# Reviewing a nanobody against integration host factor subunit alpha

A lone tryptophan marked one end of the site on integration host factor subunit alpha, part of a bacterial DNA-bending protein. From it, strands rich in lysine and arginine led toward a hydrophobic patch beside a helix.

Target: MNKAHIVESLRRKFSSEGAGKPVQRPLFPEMQSRGLTKRRAAQIVDSLFEIIKGRLEKGEDVLITGFGRFKVRFKWARKGRHPQTGESIIIPSRKTVVFQASRKLKDKINGVEDKKPGARS

Starting nanobody: EVQLVESGGGVVQPGGSLRLSCAASGFDFDEEDMYWYRQAAGIERELIASIYFDGDTDYADSVKGRFTISRDNSENTMYLQMNSLRAEDTGLYYCVKANTYDVETGSTSDVWGQGTLVTVSS

Modelled complex:
């Protein structure tokens, strides 16, 4: 699944929900035109990732509750070894990003989230 | 409320050792990346050691091989073992919780302790 698939899935979800509304005689024409277009869906998805990227660029972790956290790590320069020659090389300082899944996401992936509180079924 | 309280600072001779502690409360400590910073008089704060939620660590060259960062998640406490101390290690030492942007609230929080003073005098 890539970004274009996510955009299309978002467009379908909100177009289908809009189409199912029991609005037989809308008072204003613009109410009928509020369905999610492919362009609007793409803009929403792009904006979401640009916001996340902007915060990570500043060195901030980004928490999305119920999903997980993108975490920025700064790594100092260090000595390493060239894998082919064995020569000492400098691995430069860098920032990296790791993802820490939330407990709710981990439970969902493992099937635990489907259990109702108190039901234990 | 998030709180970080440093302790263990003091006066020590060159070549000596100290162990700093950072007691944390008000958040899920085991999920957070934690940091030690220091500040000498008239100088910018310097990041010197990092410990991540998964136990990975990293060190500035100025302290690598002499300082060891560690954490005890059962006690919500981070430590800095400082060995082979030098005069240039003198300063205020701060523990810091990772800066987090919360997408739902649009807010960012940085949390710093008040600092503990380390003096290395000959």
């Amino acid at each position: 699944m890539n970004k274009a698939h996510i955009v299309e899935s978002l467009r379908r979800k909100f177009s289908s929900e809009g189409a199912g509304k029991p609005v037989q005689r809308p008072l204003f024409p613009e109410m009928q035109s509020r369905g999610l277009t492919k362009r609007r869906a793409a803009q929403i998805v792009d904006s979401l990732f640009e916001i996340i990227k902007g915060r990570l660029e500043k060195g901030e972790d980004v928490l999305i509750t119920g999903f997980g956290r993108f975490k920025v790590r700064f790594k100092w320069a260090r000595k390493g070894r060239h894998p082919q020659t064995g020569e000492s090389i400098i691995i430069p300082s860098r920032k990296t990003v790791v993802f820490q899944a939330s407990r709710k996401l981990k439970d969902k992936i493992n099937g635990v989230e489907d259990k109702k509180p108190g039901a234990r079924s | 409320e998030v709180q970080l309280v440093e302790s263990g600072g003091g006066v020590v001779q060159p070549g000596g050792s100290l162990r700093l502690s950072c007691a944390a409360s008000g958040f899920d400590f085991d999920e957070e990346d934690m940091y030690w910073y220091r500040q000498a008089a008239g100088i910018e704060r310097e990041l010197i050691a990092s410990i991540y939620f998964d136990g990975d660590t990293d060190y500035a060259d100025s302290v690598k091989g002499r300082f060891t960062i560690s954490r005890d998640n059962s006690e919500n406490t981070m430590y800095l073992q400082m060995n082979s101390l030098r005069a240039e290690d003198t300063g205020l030492y701060y523990c810091v919780k990772a800066n987090t942007y919360d997408v739902e609230t649009g807010s960012t929080s940085d949390v710093w302790g008040q600092g503990t003073l380390v003096t290395v005098s000959s």

Residues are numbered sequentially along each chain, without an antibody scheme. Every structure and every gain, loss or tie was computed, not measured.

At the start, target W76 lay against binder L47, D58 and A60. Acidic residues in CDR1 and CDR2 paired with target R69, K71, R73 and K75, while the CDR3 backbone hydrogen-bonded to that of target D61 and L63.

## 1. T57→S/D58→L

Due to T57→S/D58→L, the predicted interaction was undermined, and the starting nanobody remained the working design. In CDR2, D58 had formed a salt bridge with target K75 and a hydrogen bond to the W76 backbone, while binder T57 only grazed the lysine. Leucine's side chain can make neither bond, a plausible cost, but the candidate had no reliable pose to confirm this.

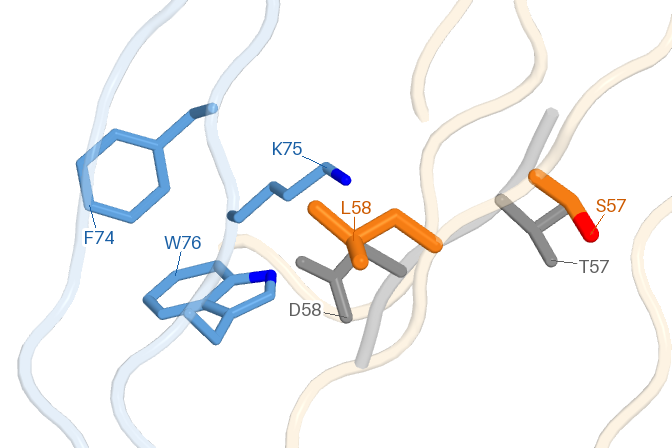
Binder D58→L/T57→S, with old side chains in gray and new in orange, beside target F74, K75 and W76 in blue. Throughout, dashed lines are the polar contacts of just the one model drawn; the text goes by what most predictions agree on, which may be fewer bonds.

## 2. T100→V/V103→I

Think of T100→V/V103→I as a predicted upgrade to binding; both CDR3 edits entered the working design. Binder V100 kept threonine's contact with target R69 and added D61. Binder I103 preserved the backbone bond to target L63 and the contact with I64, while also reaching the helix at I51 and I52. Its extra carbon probably filled the hydrophobic patch better, although neither edit was tested alone.

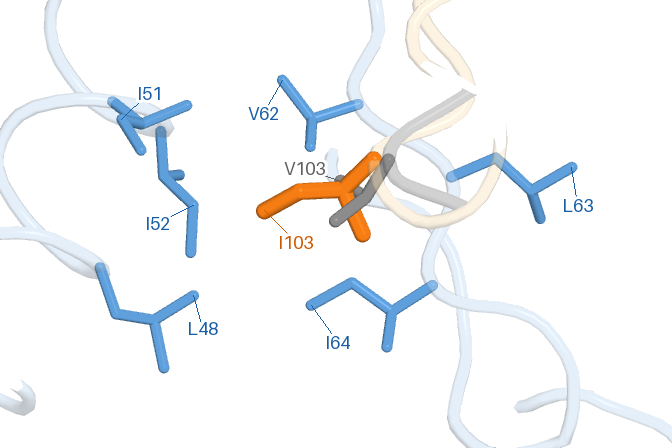
Binder V103→I with target L48, I51, I52, V62, L63 and I64.

## 3. D54→L/D58→G

Computed for D54→L/D58→G: weaker binding to the target, so neither edit was kept. Leucine forfeited binder D54's salt bridge to target R73, and glycine gave up D58's hydrogen bond and most of its contact with target W76. Binder D56 also lost its bridge to target K75. This basic stretch appeared to favor an acidic CDR2.

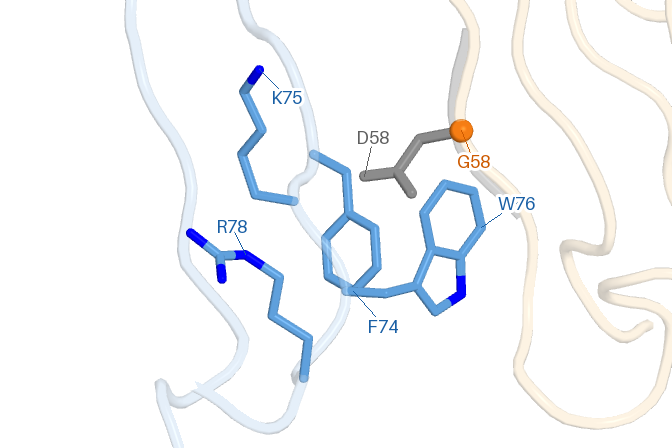
Binder D58→G with target F74, K75, W76 and R78.

## 4. V100→E/I103→Y

In terms of predicted binding, V100→E/I103→Y was a long step backward from the working design and was discarded. Neither new residue held a steady contact, and the backbone bonds from binder positions 99 and 103 to target D61 and L63 disappeared. Glutamate may have been repelled by target D61, and tyrosine may have been too bulky for the patch isoleucine had occupied.

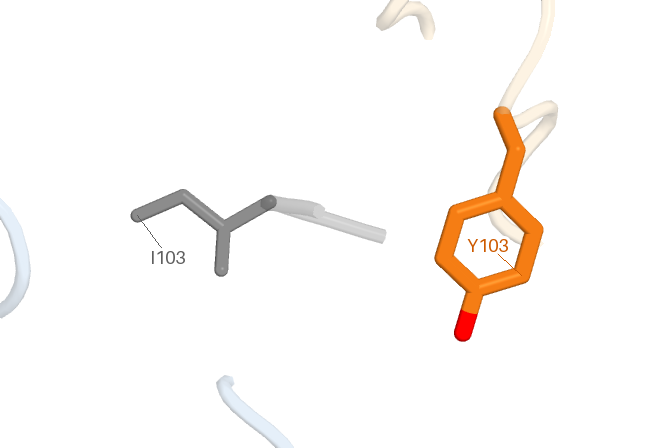
Binder I103→Y, with the earlier binder superimposed on the new pose.

## 5. D33→Q/V100→Y

Due to D33→Q/V100→Y, the modelled interaction was severely undermined, and the pair was dropped. Binder D33 had bridged to target K71, despite lying near the like-charged D61, and binder V100 had rested against target D61 and R69. No dependable pose emerged, so a lost charge pair and crowding by the aromatic ring remained only possible explanations.

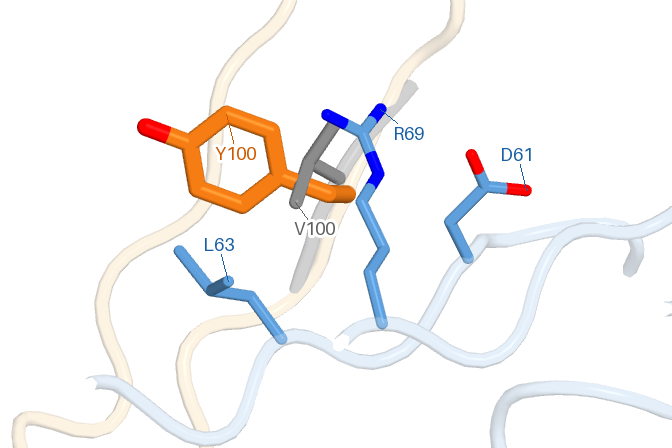
Binder V100→Y with target D61, L63 and R69.

## 6. E31→L/V100→G

E31→L/V100→G amounted to a large downgrade in predicted binding and was set aside. Binder E31 had made a backbone hydrogen bond to target K71, which leucine could in principle retain. Glycine removed the side chain facing target D61 and R69 and may have loosened CDR3, but the complex was too uncertain to assign a cause.

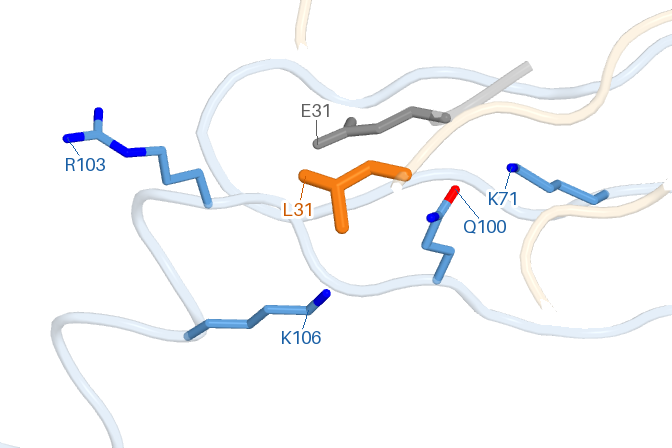
Binder E31→L with target K71, Q100, R103 and K106.

## 7. Y35→R/D58→G/V100→P

Computed for Y35→R/D58→G/V100→P: much weaker binding, with no trustworthy pose and no change to the working design. Binder Y35 had only brushed target V72, whereas binder D58 had held target W76 and binder V100 had met target D61 and R69. Arginine added positive charge near a basic surface, glycine removed a bonding side chain, and proline could have distorted the CDR3 backbone pairing. Any of these might have contributed.

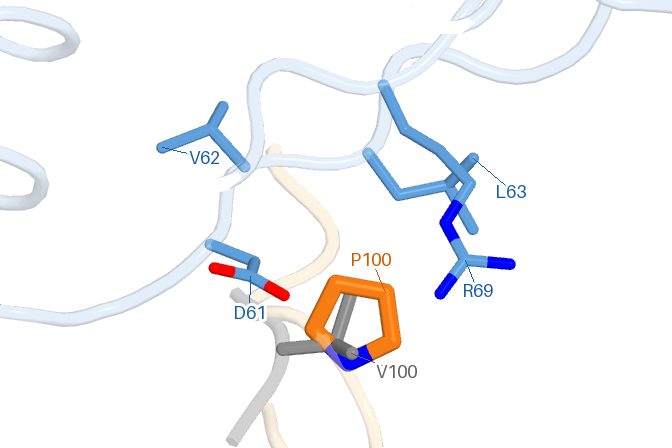
Binder V100→P with target D61, V62, L63 and R69.

## 8. Y35→H/D102→N

In terms of expected binding, Y35→H/D102→N was neither a gain nor a loss, and the working design stood. Histidine lost tyrosine's faint contact with target V72, while asparagine, like aspartate, merely skimmed target L63 and T65. Binder E104 gained contact with target I64 and hydrogen bonds to T65, yet these brought no evident benefit.

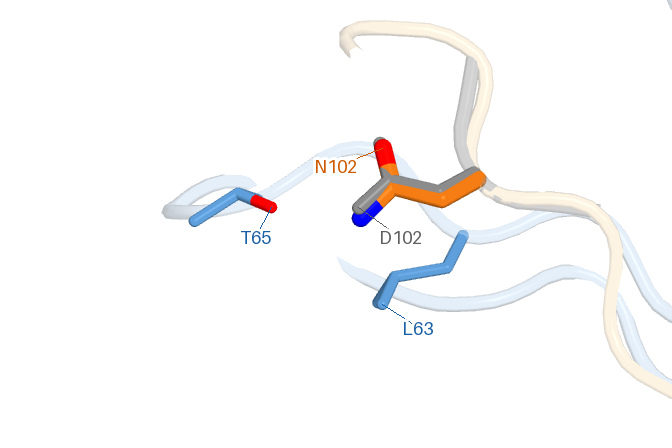
Binder D102→N with target L63 and T65.

## 9. E31→R/D110→S

Due to E31→R/D110→S, the predicted interaction was reinforced, and both edits were carried forward. In CDR1, R31 kept the backbone bond to target K71, added hydrogen bonds to target Q100 and the A101 backbone, and lay against target Q100 and R103. Binder D28 and D30 also formed salt bridges with target R103.

These gains apparently outweighed placing a positive charge near target R103 and K106. Binder position 110 had no stable contact before or after, so the structure pointed toward arginine without isolating its effect.

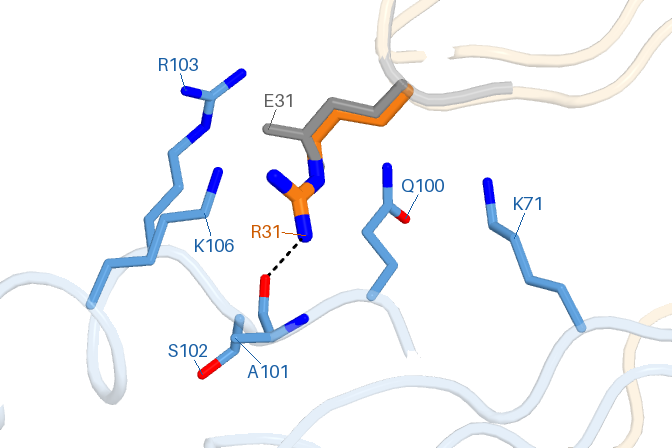
Binder E31→R with target K71, Q100, A101, R103 and K106.

## 10. R31→Y/E32→Q/D56→V

Think of R31→Y/E32→Q/D56→V as a downgrade to modelled binding; it was not adopted. Tyrosine retained contact with target K71 and Q100, but the bridges from binder D28 and D30 to target R103 vanished. Glutamine reduced the salt bridge with target R69 to a hydrogen bond, and valine surrendered those with target R73 and K75. The loss of charge pairing across both CDR1 and CDR2 was the likely cause.

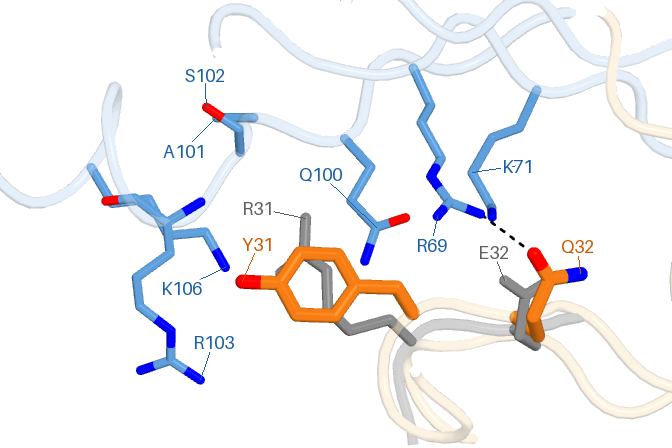
Binder R31→Y/E32→Q with target R69, K71, Q100 and R103.

## 11. Y59→D/T108→L

Computed for Y59→D/T108→L: essentially unaltered binding, so the working design stayed as it was. Binder position 59 remained at the fringe of target W76. In CDR3, L108 kept threonine's contact with target E60 but lost its hydrogen bond to R55, while binder I103 gained contact with target V62. These changes may have offset each other.

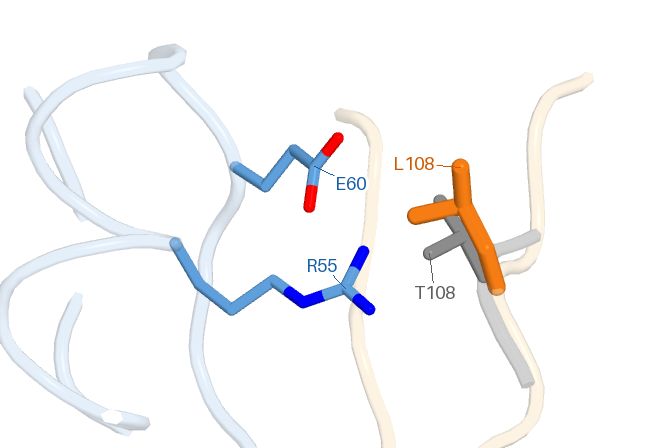
Binder T108→L with target R55 and E60.

## 12. R31→E/I103→V

In terms of predicted binding, R31→E/I103→V was a step backward, and these two reversions were rejected. Valine no longer reached target I51 and I52. Glutamate kept only the backbone bond to target K71, and binder D28 and D30 lost their bridges to target R103. Because binder S110 was still present, those bridges seemed to depend on binder R31.

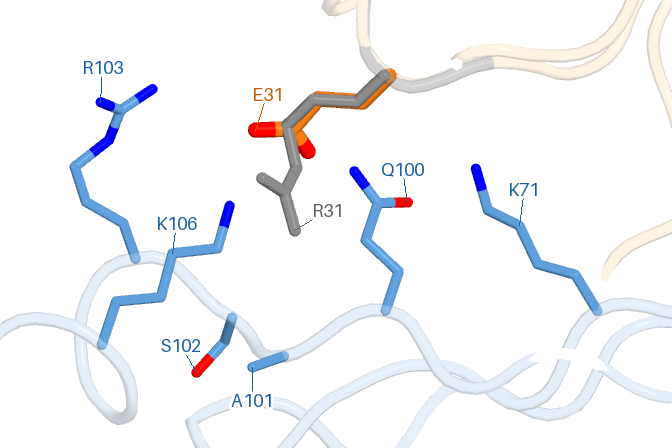
Binder R31→E with target K71, Q100, A101, R103 and K106.

## 13. F53→L/I103→V

Due to F53→L/I103→V, the computed interaction was greatly weakened, and neither edit was retained. The ring of binder F53 had rested on target K71 and Q100, which leucine scarcely reached. Valine again lost target I51 and I52. In CDR1, D30 lost its bridge to target R103 and R31 its backbone bond to target Q100. The ring may therefore have helped seat the neighboring loop, though its share of the loss was not isolated.

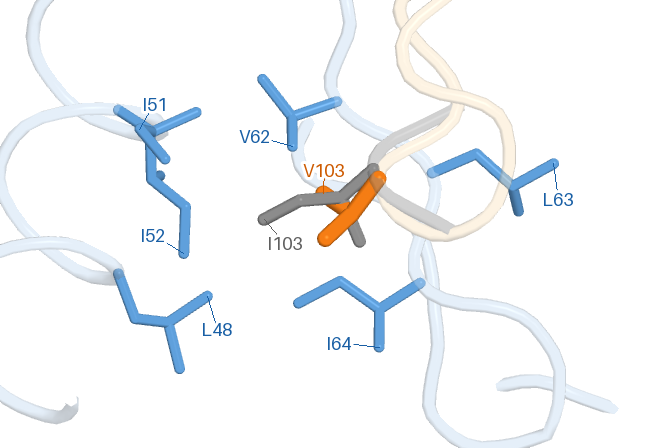
Binder I103→V with target L48, I51, I52, V62, L63 and I64.

## 14. D33→K/Y101→F

D33→K/Y101→F came out as a major downgrade to predicted binding and went no further. Lysine put a positive charge where binder D33 had paired with target K71. Binder Y101 had leaned on target I51 and R55 and bonded to the D61 and L63 backbone, all of which phenylalanine could plausibly do. Charge reversal was thus the likelier culprit, but without a credible pose the missing hydroxyl could not be excluded.

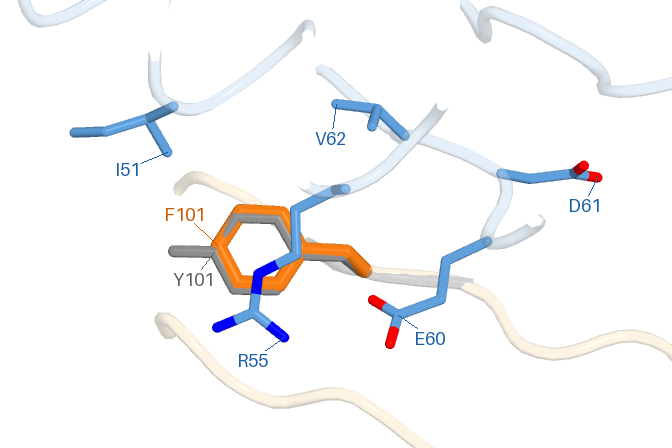
Binder Y101→F with target I51, R55, E60, D61 and V62.

## 15. Y52→F/E104→A/T108→L

Computed for Y52→F/E104→A/T108→L: tighter binding to the target, and all three edits joined the working design. Binder F52 lost tyrosine's hydrogen bond to the target F74 backbone but lay against K75 as well as R73. Alanine removed a glutamate that had hardly met target T65.

As in candidate 11, binder L108 lost the bond to target R55, and binder I103 gained target V62. That earlier tie hinted that the other two edits mattered here. Binder D58 also lost its bridge to target K75, so the contacts did not fully explain the gain.

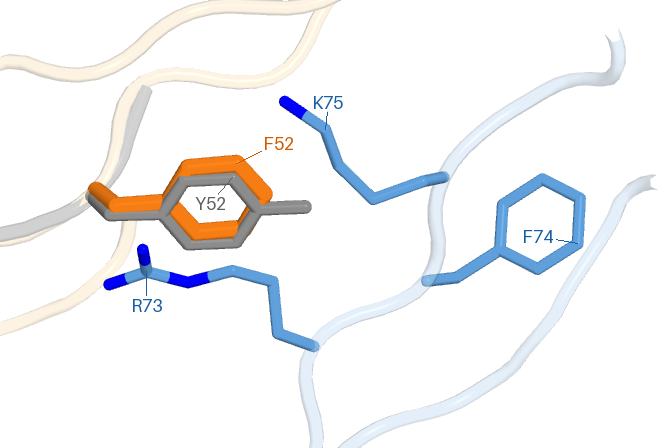
Binder Y52→F with target R73, F74 and K75.

## The resulting design and the target's preferences

Candidate 15 was the best overall, carrying E31→R/Y52→F/T100→V/V103→I/E104→A/T108→L/D110→S. Its interface was modelled with confidence, and its predicted binding was far better than the starting nanobody's.

Final nanobody: EVQLVESGGGVVQPGGSLRLSCAASGFDFDREDMYWYRQAAGIERELIASIFFDGDTDYADSVKGRFTISRDNSENTMYLQMNSLRAEDTGLYYCVKANVYDIATGSLSSVWGQGTLVTVSS

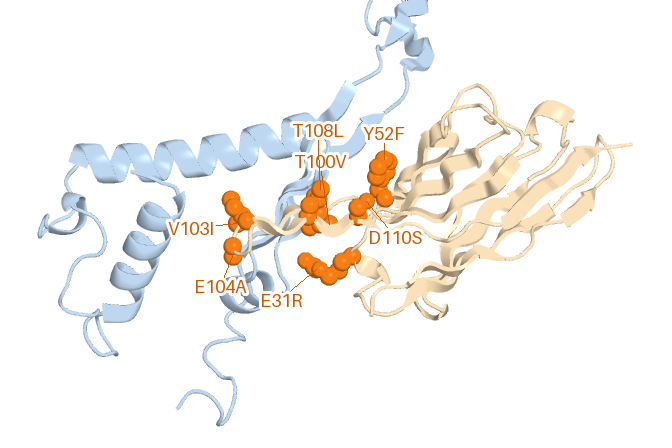
The final complex, with the target in pale blue, the binder in pale orange and side chains that differ from the start as orange spheres.

The predictions favored acidic binder residues along the target's basic surface: D28 and D30 opposite target R103, E32 opposite R69, D33 opposite K71, and D54 and D56 opposite the R73–K75 stretch. They also favored keeping binder D58 at target W76, with arginine at binder position 31 and aromatic rings at 52 and 53.

In CDR3, they favored backbone pairing through binder N99, Y101 and I103, a compact valine at 100, and isoleucine's reach into the hydrophobic patch at 103. The changes to avoid, all judged in combination with others, were removing the paired acids, shrinking binder F53, replacing binder I103 with valine or tyrosine, and putting glutamate, tyrosine, glycine or proline at binder position 100.